User: My target is a Clp protease N-terminal domain-containing protein from Candidatus Accumulibacter, possibly just one domain of it. The site spans several helices and the loop at its C-terminal end. I am starting from a 94-residue minibinder.

Target sequence: MAKGEADALDVILGVAAEEAVQAGYTQITTAHLLIALSRFSEGQDSNHSVLFDELRGEFAALGINPRSFRRRLRGILGRREVRPGGDRIGRSARCKEVFVAAERAASEARETLTPVWLLRSVFMSLADVAPGAAVEGSEADDIPAEL

Starting binder: MRSRLVTLLRIVARRRYAGRRRPLHDFSIEERVAFFVFDALMEHFVPNGDPEAFKRVMHRLFGPRRLSDDELDEAFEEWSREYEALERRRRRRR

Predicted structure:
């Protein structure tokens, strides 16, 4: 495994932790991870330039403008009035599962774990959260009012 | 049995374009994020009328084993119908 790729994932997790703490969360959620990925895609550090370009390209292919996207995500997450306790917070169970699934998927493709693989795993996790597969027929759940 | 992703795409399409809304606090944060993310994706692909770009992206995100071309074609057609219905209602209101 390339050292630069492992370092990039640590940077992303650190940014996600910062986003969670600043918003008053006690755990790093998959949404915080998604914000961190959008911030990483705009990085300028020459050590990660290939990884930035790959991730930026994936956001572009998705039609996602990273800045407007994370602004909207922050709005959805909101700010909680929990007093900041410290700089170290843990990942939620779902966030941990995202990392495990990303590593597995990259391995199955015979690739190293990269930020792009992590992004794909986040999207898979979000697809699994959707309500109402059991109620889709007559009572499919509504989209929140502010969509 | 349809996959959860296809179900999600259809729910978002119907609710986004049918105009019915529920209060935001009825949904968990994770649910609201999921709705936002997938609504944003479809807002990009459906107005452009490019089902092949849509399928390429969805296969990159989820792999071809999780989503067949037929499932993706069906999802795209449903979103297109809902989008066209919305556009007709907007024109009539004017």
């Amino acid at each position: 495994m390339a050292k630069g790729e492992a370092d990039a994932l640590d940077v992303i997790l650190g940014v996600a932790a910062e986003e969670a703490v600043q918003a008053g969360y006690t755990q790093i959620t998959t949404a915080h991870l998604l914000i961190a990925l959008s911030r990483f895609s705009e990085g300028q550090d020459s050590n990660h330039s290939v990884l930035f370009d790959e991730l930026r390209g994936e956001f572009a292919a998705l039609g996602i403008n990273p800045r407007s996207f994370r602004r909207r995500l922050r709005g959805i997450l909101g700010r909680r009035e929990v007093r900041p306790g410290g700089d170290r917070i843990g990942r939620s169970a779902r966030c941990k599962e995202v990392f495990v699934a990303a590593e597995r998927a990259a391995s199955e493709a015979r690739e190293t774990l990269t930020p792009v693989w992590l992004l794909r795993s986040v999207f898979m996790s979000l697809a699994d959260v959707a309500p109402g597969a059991a109620v889709e027929g007559s009572e499919a759940d509504d989209i929140p009012a502010e969509l | 049995m349809r996959s959860r992703l296809v179900t999600l795409l259809r729910i978002v399409a119907r609710r986004r374009y049918a105009g019915r809304r529920r209060p935001l606090h009825d949904f968990s944060i994770e649910e609201r994020v999921a709705f936002f993310v997938f609504d944003a994706l479809m807002e990009h692909f459906v107005p452009n009328g490019d089902p092949e770009a849509f399928k390429r992206v969805m296969h990159r995100l989820f792999g071809p084993r999780r989503l067949s071309d037929d499932e993706l074609d069906e999802a795209f057609e449903e979103w297109s119908r809902e989008y066209e219905a919305l556009e007709r209602r907007r024109r009539r209101r004017r």

How do they fit together?

Reply: Binder helix 2 lays V33, F36, V37 and F38 across a hydrophobic surface that includes target F69, L73, F123 and L126. Helix 3 meets target L62 and M124, while helix 1 and the following loop reach toward the target's tail. All structures and binding outcomes here are computed by a model, not measured.

User: What is the expected effect of changing the binder's L to F at position 8, F to L at 27 and F to Y at 62?

Reply: They are expected to diminish binding, so the start remains the running best. In helix 1, F8 trades target A127 and A130 for P131, and loop residue L27 loses target I143 and P144. In helix 3, Y62 adds a hydrogen bond to the target's F123 backbone. Lost packing may be the cost, but no single change can be blamed.

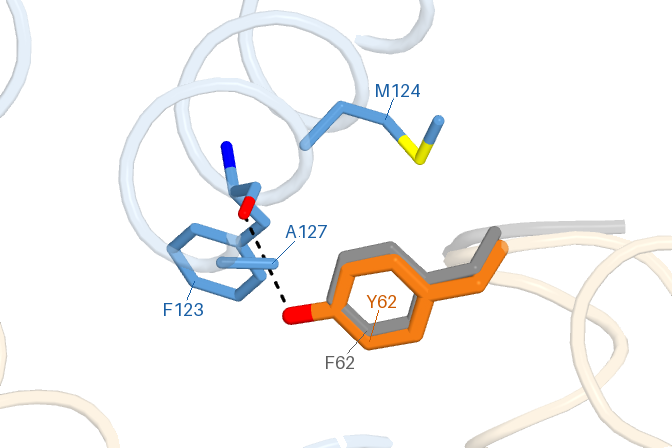
F to Y at position 62 beside target F123, M124 and A127, with the old side chain gray, the new one orange and target residues blue. The close-ups each come from a single predicted structure, whose polar contacts are dashed; the text counts only contacts that most of the models share.

User: Would F to Y at position 27, F to I at 35 and E to Y at 78 disrupt binding?

Reply: No, predicted binding looks undisturbed, and the start stays. The binder shifts, with Y27 moving to target P131. The smaller I35 in helix 2 keeps target P131 but loses P144 and L147, suggesting those tail contacts are replaceable. Position 78, in helix 4, has no lasting contact either way.

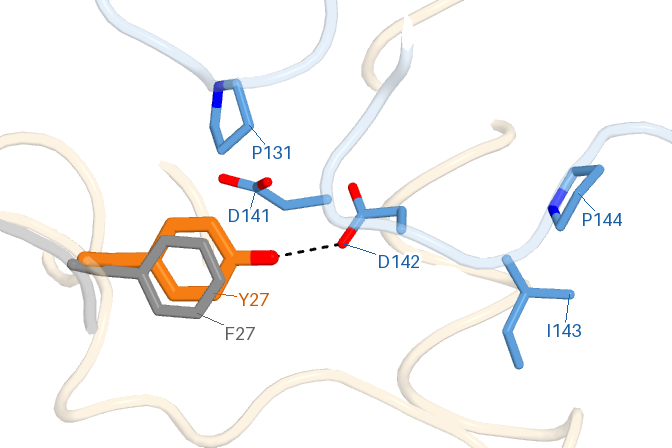
F to Y at position 27, with target P131, I143 and P144.

User: Can I order R to Y at position 15, F to H at 27 and F to I at 36 without losing binding?

Reply: No, binding is predicted to drop, so they are set aside. Y15 loses target I143, H27 moves to target P131, and I36 keeps target F69, R72 and I76 but no longer reaches L73. A ring may fill that space better, though this design does not test it separately.

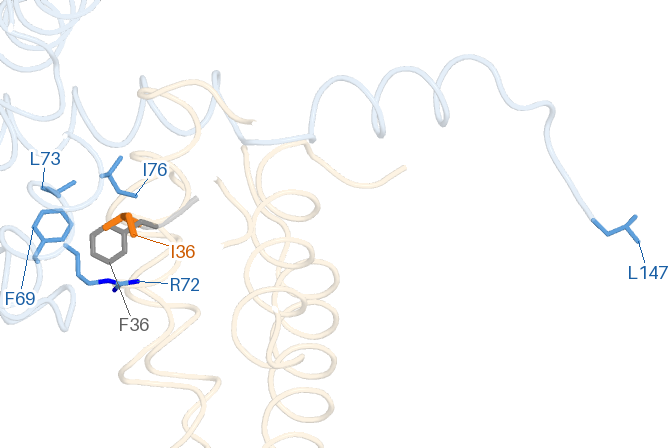
F to I at position 36, with target F69, R72, L73 and I76.

User: State whether L to P at position 8, R to Y at 14 and R to V at 60 are favourable together.

Reply: Strongly unfavourable in the prediction, and none is kept. P8 loses target A127 and A130, and proline may distort helix 1. In helix 3, V60 gives up a salt bridge with target E58 to lie against L62 and F123. Y14 makes no stable contact. The binder shifts, and its R4 and L5 release target D128 and A127.

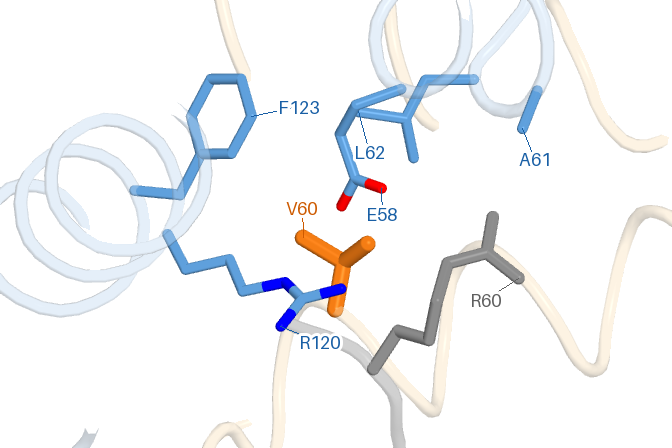
R to V at position 60, with target E58, L62, R120 and F123.

User: Does F to Y at position 27 alone tighten or loosen the complex?

Reply: Neither; the modelled complex is about as tight, and the start stays. Y27 leaves target I143 and P144, while binder R20 picks up target D142. The original ring's packing therefore seems dispensable.

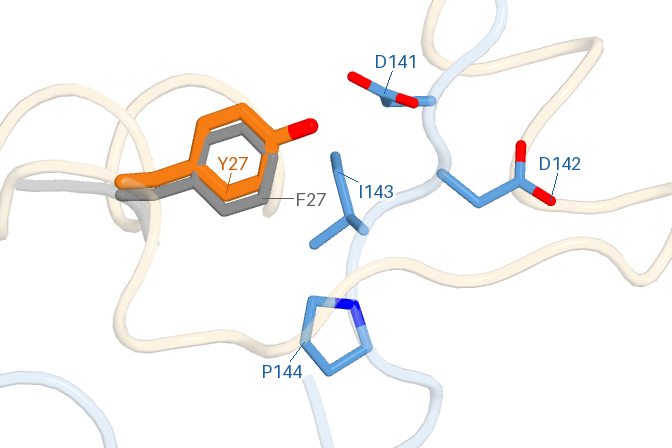
F to Y at position 27, with target D141 through P144.

User: With F to Y at position 27, F to Y at 36 and E to Y at 78, does the binder become less sticky?

Reply: No, it is predicted to become stickier, and this is the new running best. Y27 hydrogen-bonds to target E136, which a phenylalanine side chain cannot do. Y36 keeps an aromatic ring against target F69, R72, L73 and I76, binder F38 gains target F123, and Y78 stays off the interface. The first change was neutral alone, but the other two are not isolated, so credit goes to the set.

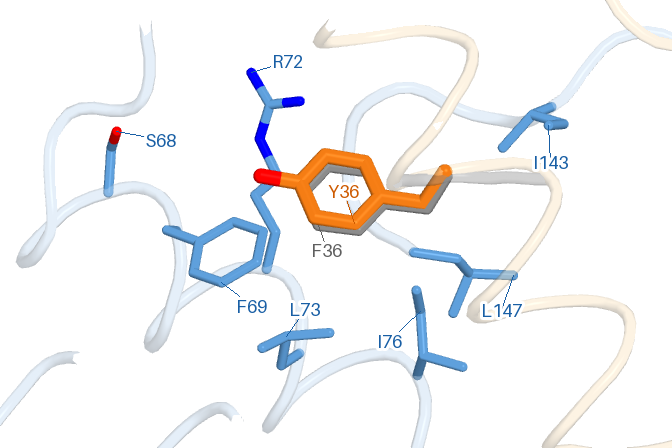
F to Y at position 36, with target F69, R72, L73 and I76.

User: On that design, what should I expect from L to I at position 8, R to P at 22 and R to Q at 32?

Reply: Expect much weaker binding; the running best stands. Loop residue P22 loses arginine's salt bridge with target E136 and its contact with D141. I8 adds target A127, and Q32 settles against target I76, but binder L5 and F38 lose target A127 and F123, respectively. Removing a positive charge beside the acidic tail plausibly contributes.

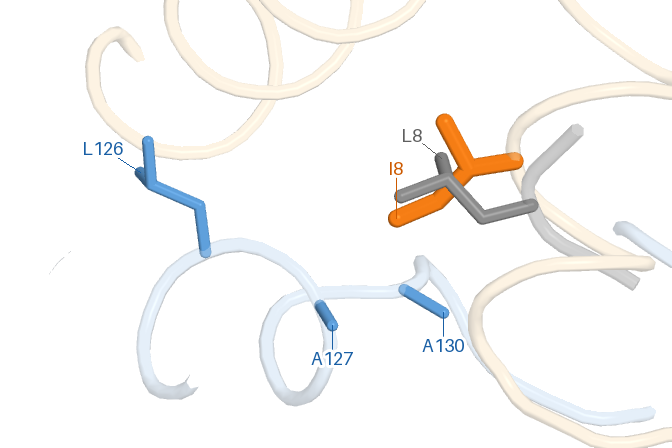
L to I at position 8, with target L126, A127 and A130.

User: Would R to M at position 4, R to Q at 15 and F to Y at 38 disrupt binding?

Reply: No, computed binding is about the same, and they are not carried forward. M4 replaces a hydrogen bond to the target's D128 backbone with packing against D128 and A133. Q15 reaches target I143 through A145, and the Y38 hydroxyl bonds to the target's F123 backbone. These gains and losses may cancel, or each may matter little.

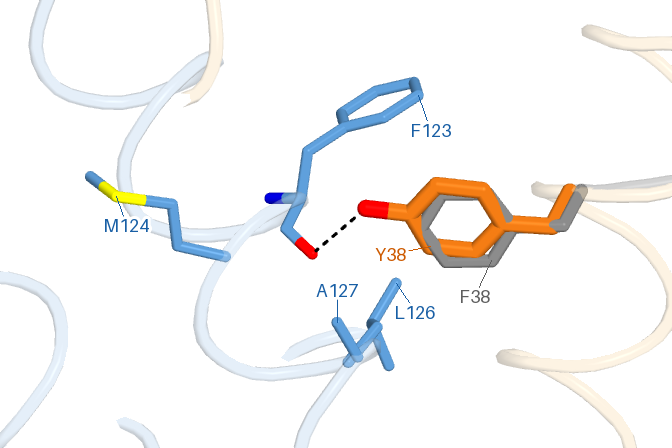
F to Y at position 38, with target F123, L126 and A127.

User: Is it safe to order R to M at position 14, R to K at 15 and R to W at 16?

Reply: No, predicted binding falls sharply, so the arginines stay. M14 swaps a hydrogen bond to the target's G137 backbone for contact with I143 and P144. K15 only grazes target L147, and W16 finds no partner. The binder shifts, again losing the R4 and L5 contacts with target D128 and A127. A less positive helix 1 may suit the acidic tail poorly.

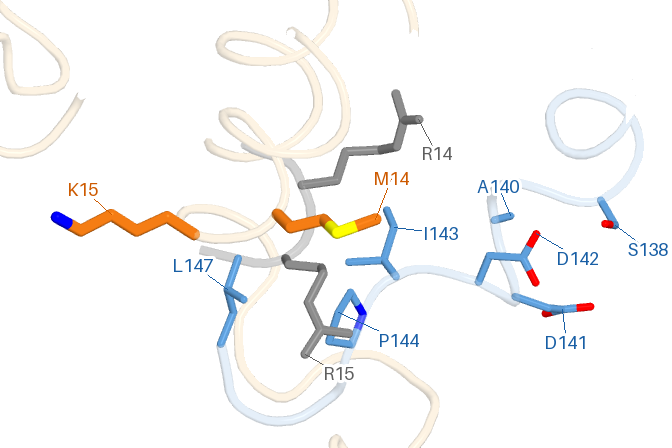
R to M at position 14 and R to K at 15, with target I143, P144 and L147.

User: Is L to I at position 8 favourable or unfavourable by itself?

Reply: Unfavourable, the model predicts, so leucine stays. L8 rests on target A130, whereas I8 rests on target A127, and binder F38 loses target F123. Both side chains are hydrophobic and equal in size, so shape is the likely issue: isoleucine branches closer to the backbone. The designs with phenylalanine or proline here also fit a preference for leucine.

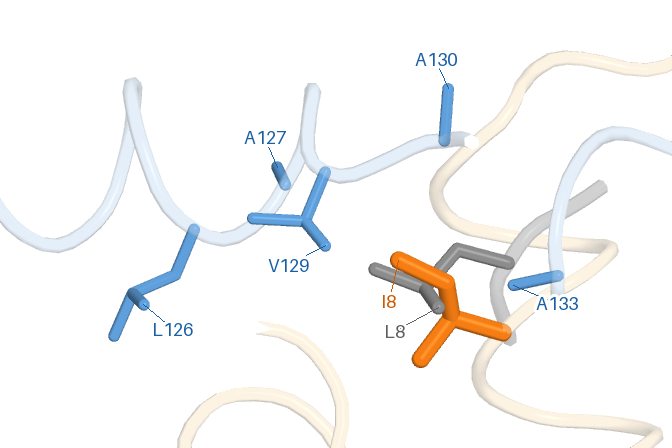
L to I at position 8, with target A127, V129 and A130.

User: In the model, does E to R at position 30 tighten or loosen the complex?

Reply: Neither; modelled binding is level, and E30 stays. This helix 2 residue touches target V129 either way. Arginine adds hydrogen bonds to target S125 but sits close to the positive target R94, so repulsion may offset the gain.

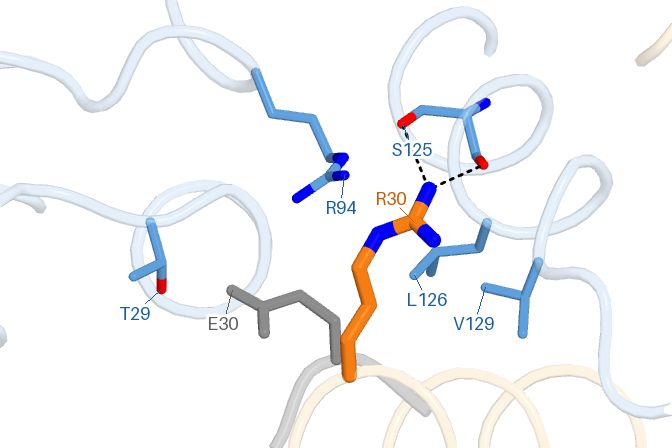
E to R at position 30, with target R94, S125 and V129.

User: Does F to A at position 62 make the binder less sticky?

Reply: No, it is predicted to be stickier, and becomes the running best. F62 touches target F123, M124 and A127, while A62 keeps only M124. Binder R66 loses target M124, but binder P64 now meets target A105 and E108. Removing the bulky ring may let the loop after helix 3 settle onto that patch.

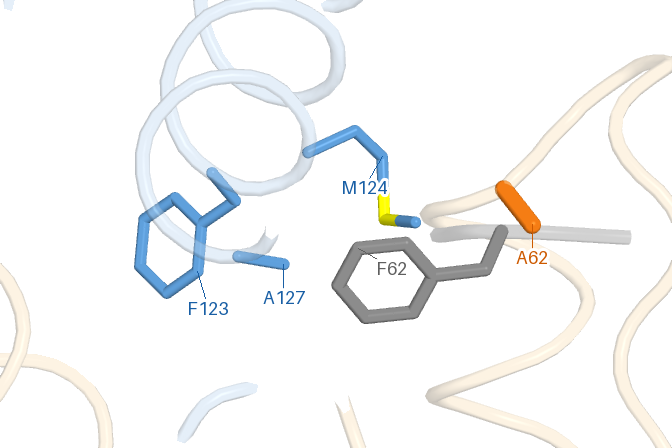
F to A at position 62, with target F123, M124 and A127.

User: What effect is expected from S to P at position 28, A to I at 40 and A to V at 62?

Reply: Binding is expected to diminish greatly, and none is adopted. Loop position 28 stays out of contact, I40 gains target F69, and V62 still touches target M124. Binder F35, F38 and P64 lose target P131, F123 and A105, respectively. Proline might strain its loop, or valine might displace P64; the design cannot separate these possibilities.

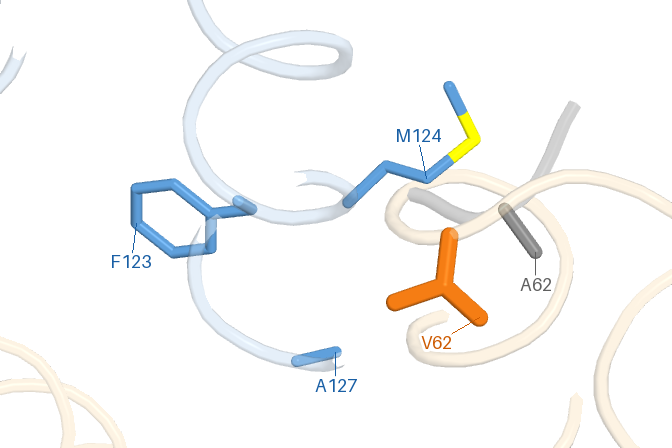
A to V at position 62, with target F123, M124 and A127.

User: Would A to I at position 40 alone disrupt binding?

Reply: No, predicted binding looks unaffected, and the running best stands. Unlike alanine, I40 reaches target I64 and F69, while binder F35 loses target P131. The previous drop therefore probably involves position 28, position 62 or the combination.

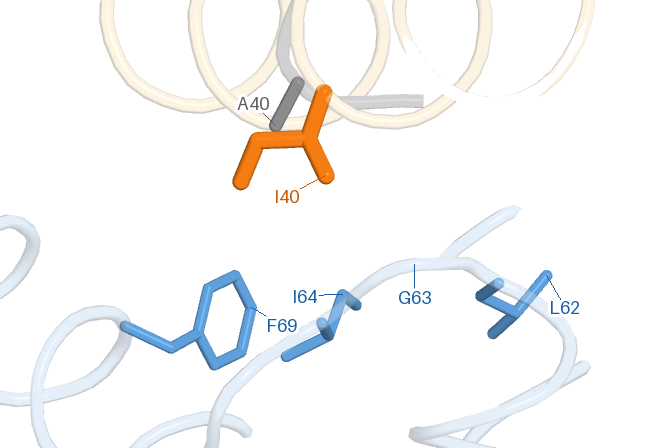
A to I at position 40, with target L62, I64 and F69.

User: Can I order D to R at position 26 without worrying about binding?

Reply: Yes, binding is predicted to hold steady, though the change is not carried forward. Neither side chain engages the target from this loop position, which probably explains why reversing the charge matters so little.

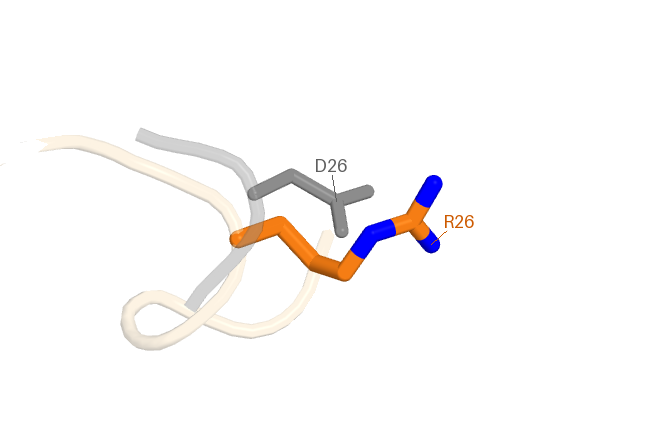
D to R at position 26, with no target residue near enough to draw.

User: Are R to K at position 4, A to I at 40 and Y to R at 83 favourable or unfavourable?

Reply: Neither; they look neutral in the prediction and are not kept. K4 still touches target D128 but loses the backbone hydrogen bond and the contact with A130. I40 again reaches target F69, and position 83 in helix 4 remains off the interface.

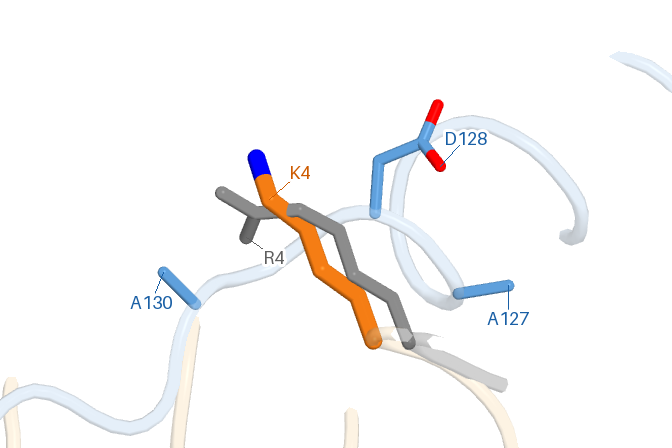
R to K at position 4, with target A127, D128 and A130.

User: Which design is best overall?

Reply: The one with F to Y at positions 27 and 36, F to A at 62 and E to Y at 78. Its predicted binding is far better than the start's, and its interface is modelled with confidence.

Final binder: MRSRLVTLLRIVARRRYAGRRRPLHDYSIEERVAFYVFDALMEHFVPNGDPEAFKRVMHRLAGPRRLSDDELDEAFEYWSREYEALERRRRRRR

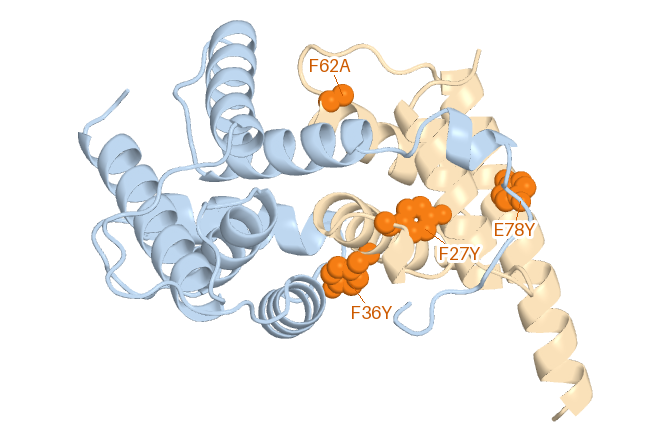
The final complex, with the target pale blue, the binder pale orange and side chains that differ from the start as orange spheres.

User: What does this target want from a binder?

Reply: The predictions favour a hydrophobic face on helix 2, with binder V33, Y36, V37 and F38 covering target F69, L73, F123 and L126. An aromatic ring seems to suit position 36, where tyrosine is favoured in company with Y27 and Y78. Binder L41, H44 and L61 surround target L62, and binder R60 pairs with target E58, though none of these is tested alone.

The clearest preferences are leucine at binder position 8 and a small alanine at 62, with nearby P64 reaching target A105 and E108. Extra bulk at binder position 40 and charge reversal at 26 or 30 bring no predicted gain. The predictions favour avoiding isoleucine at 8 and, on the weaker evidence of combined changes, avoiding prolines in helix 1 or the following loop and keeping the arginines at 14 and 22, near the target's acidic tail.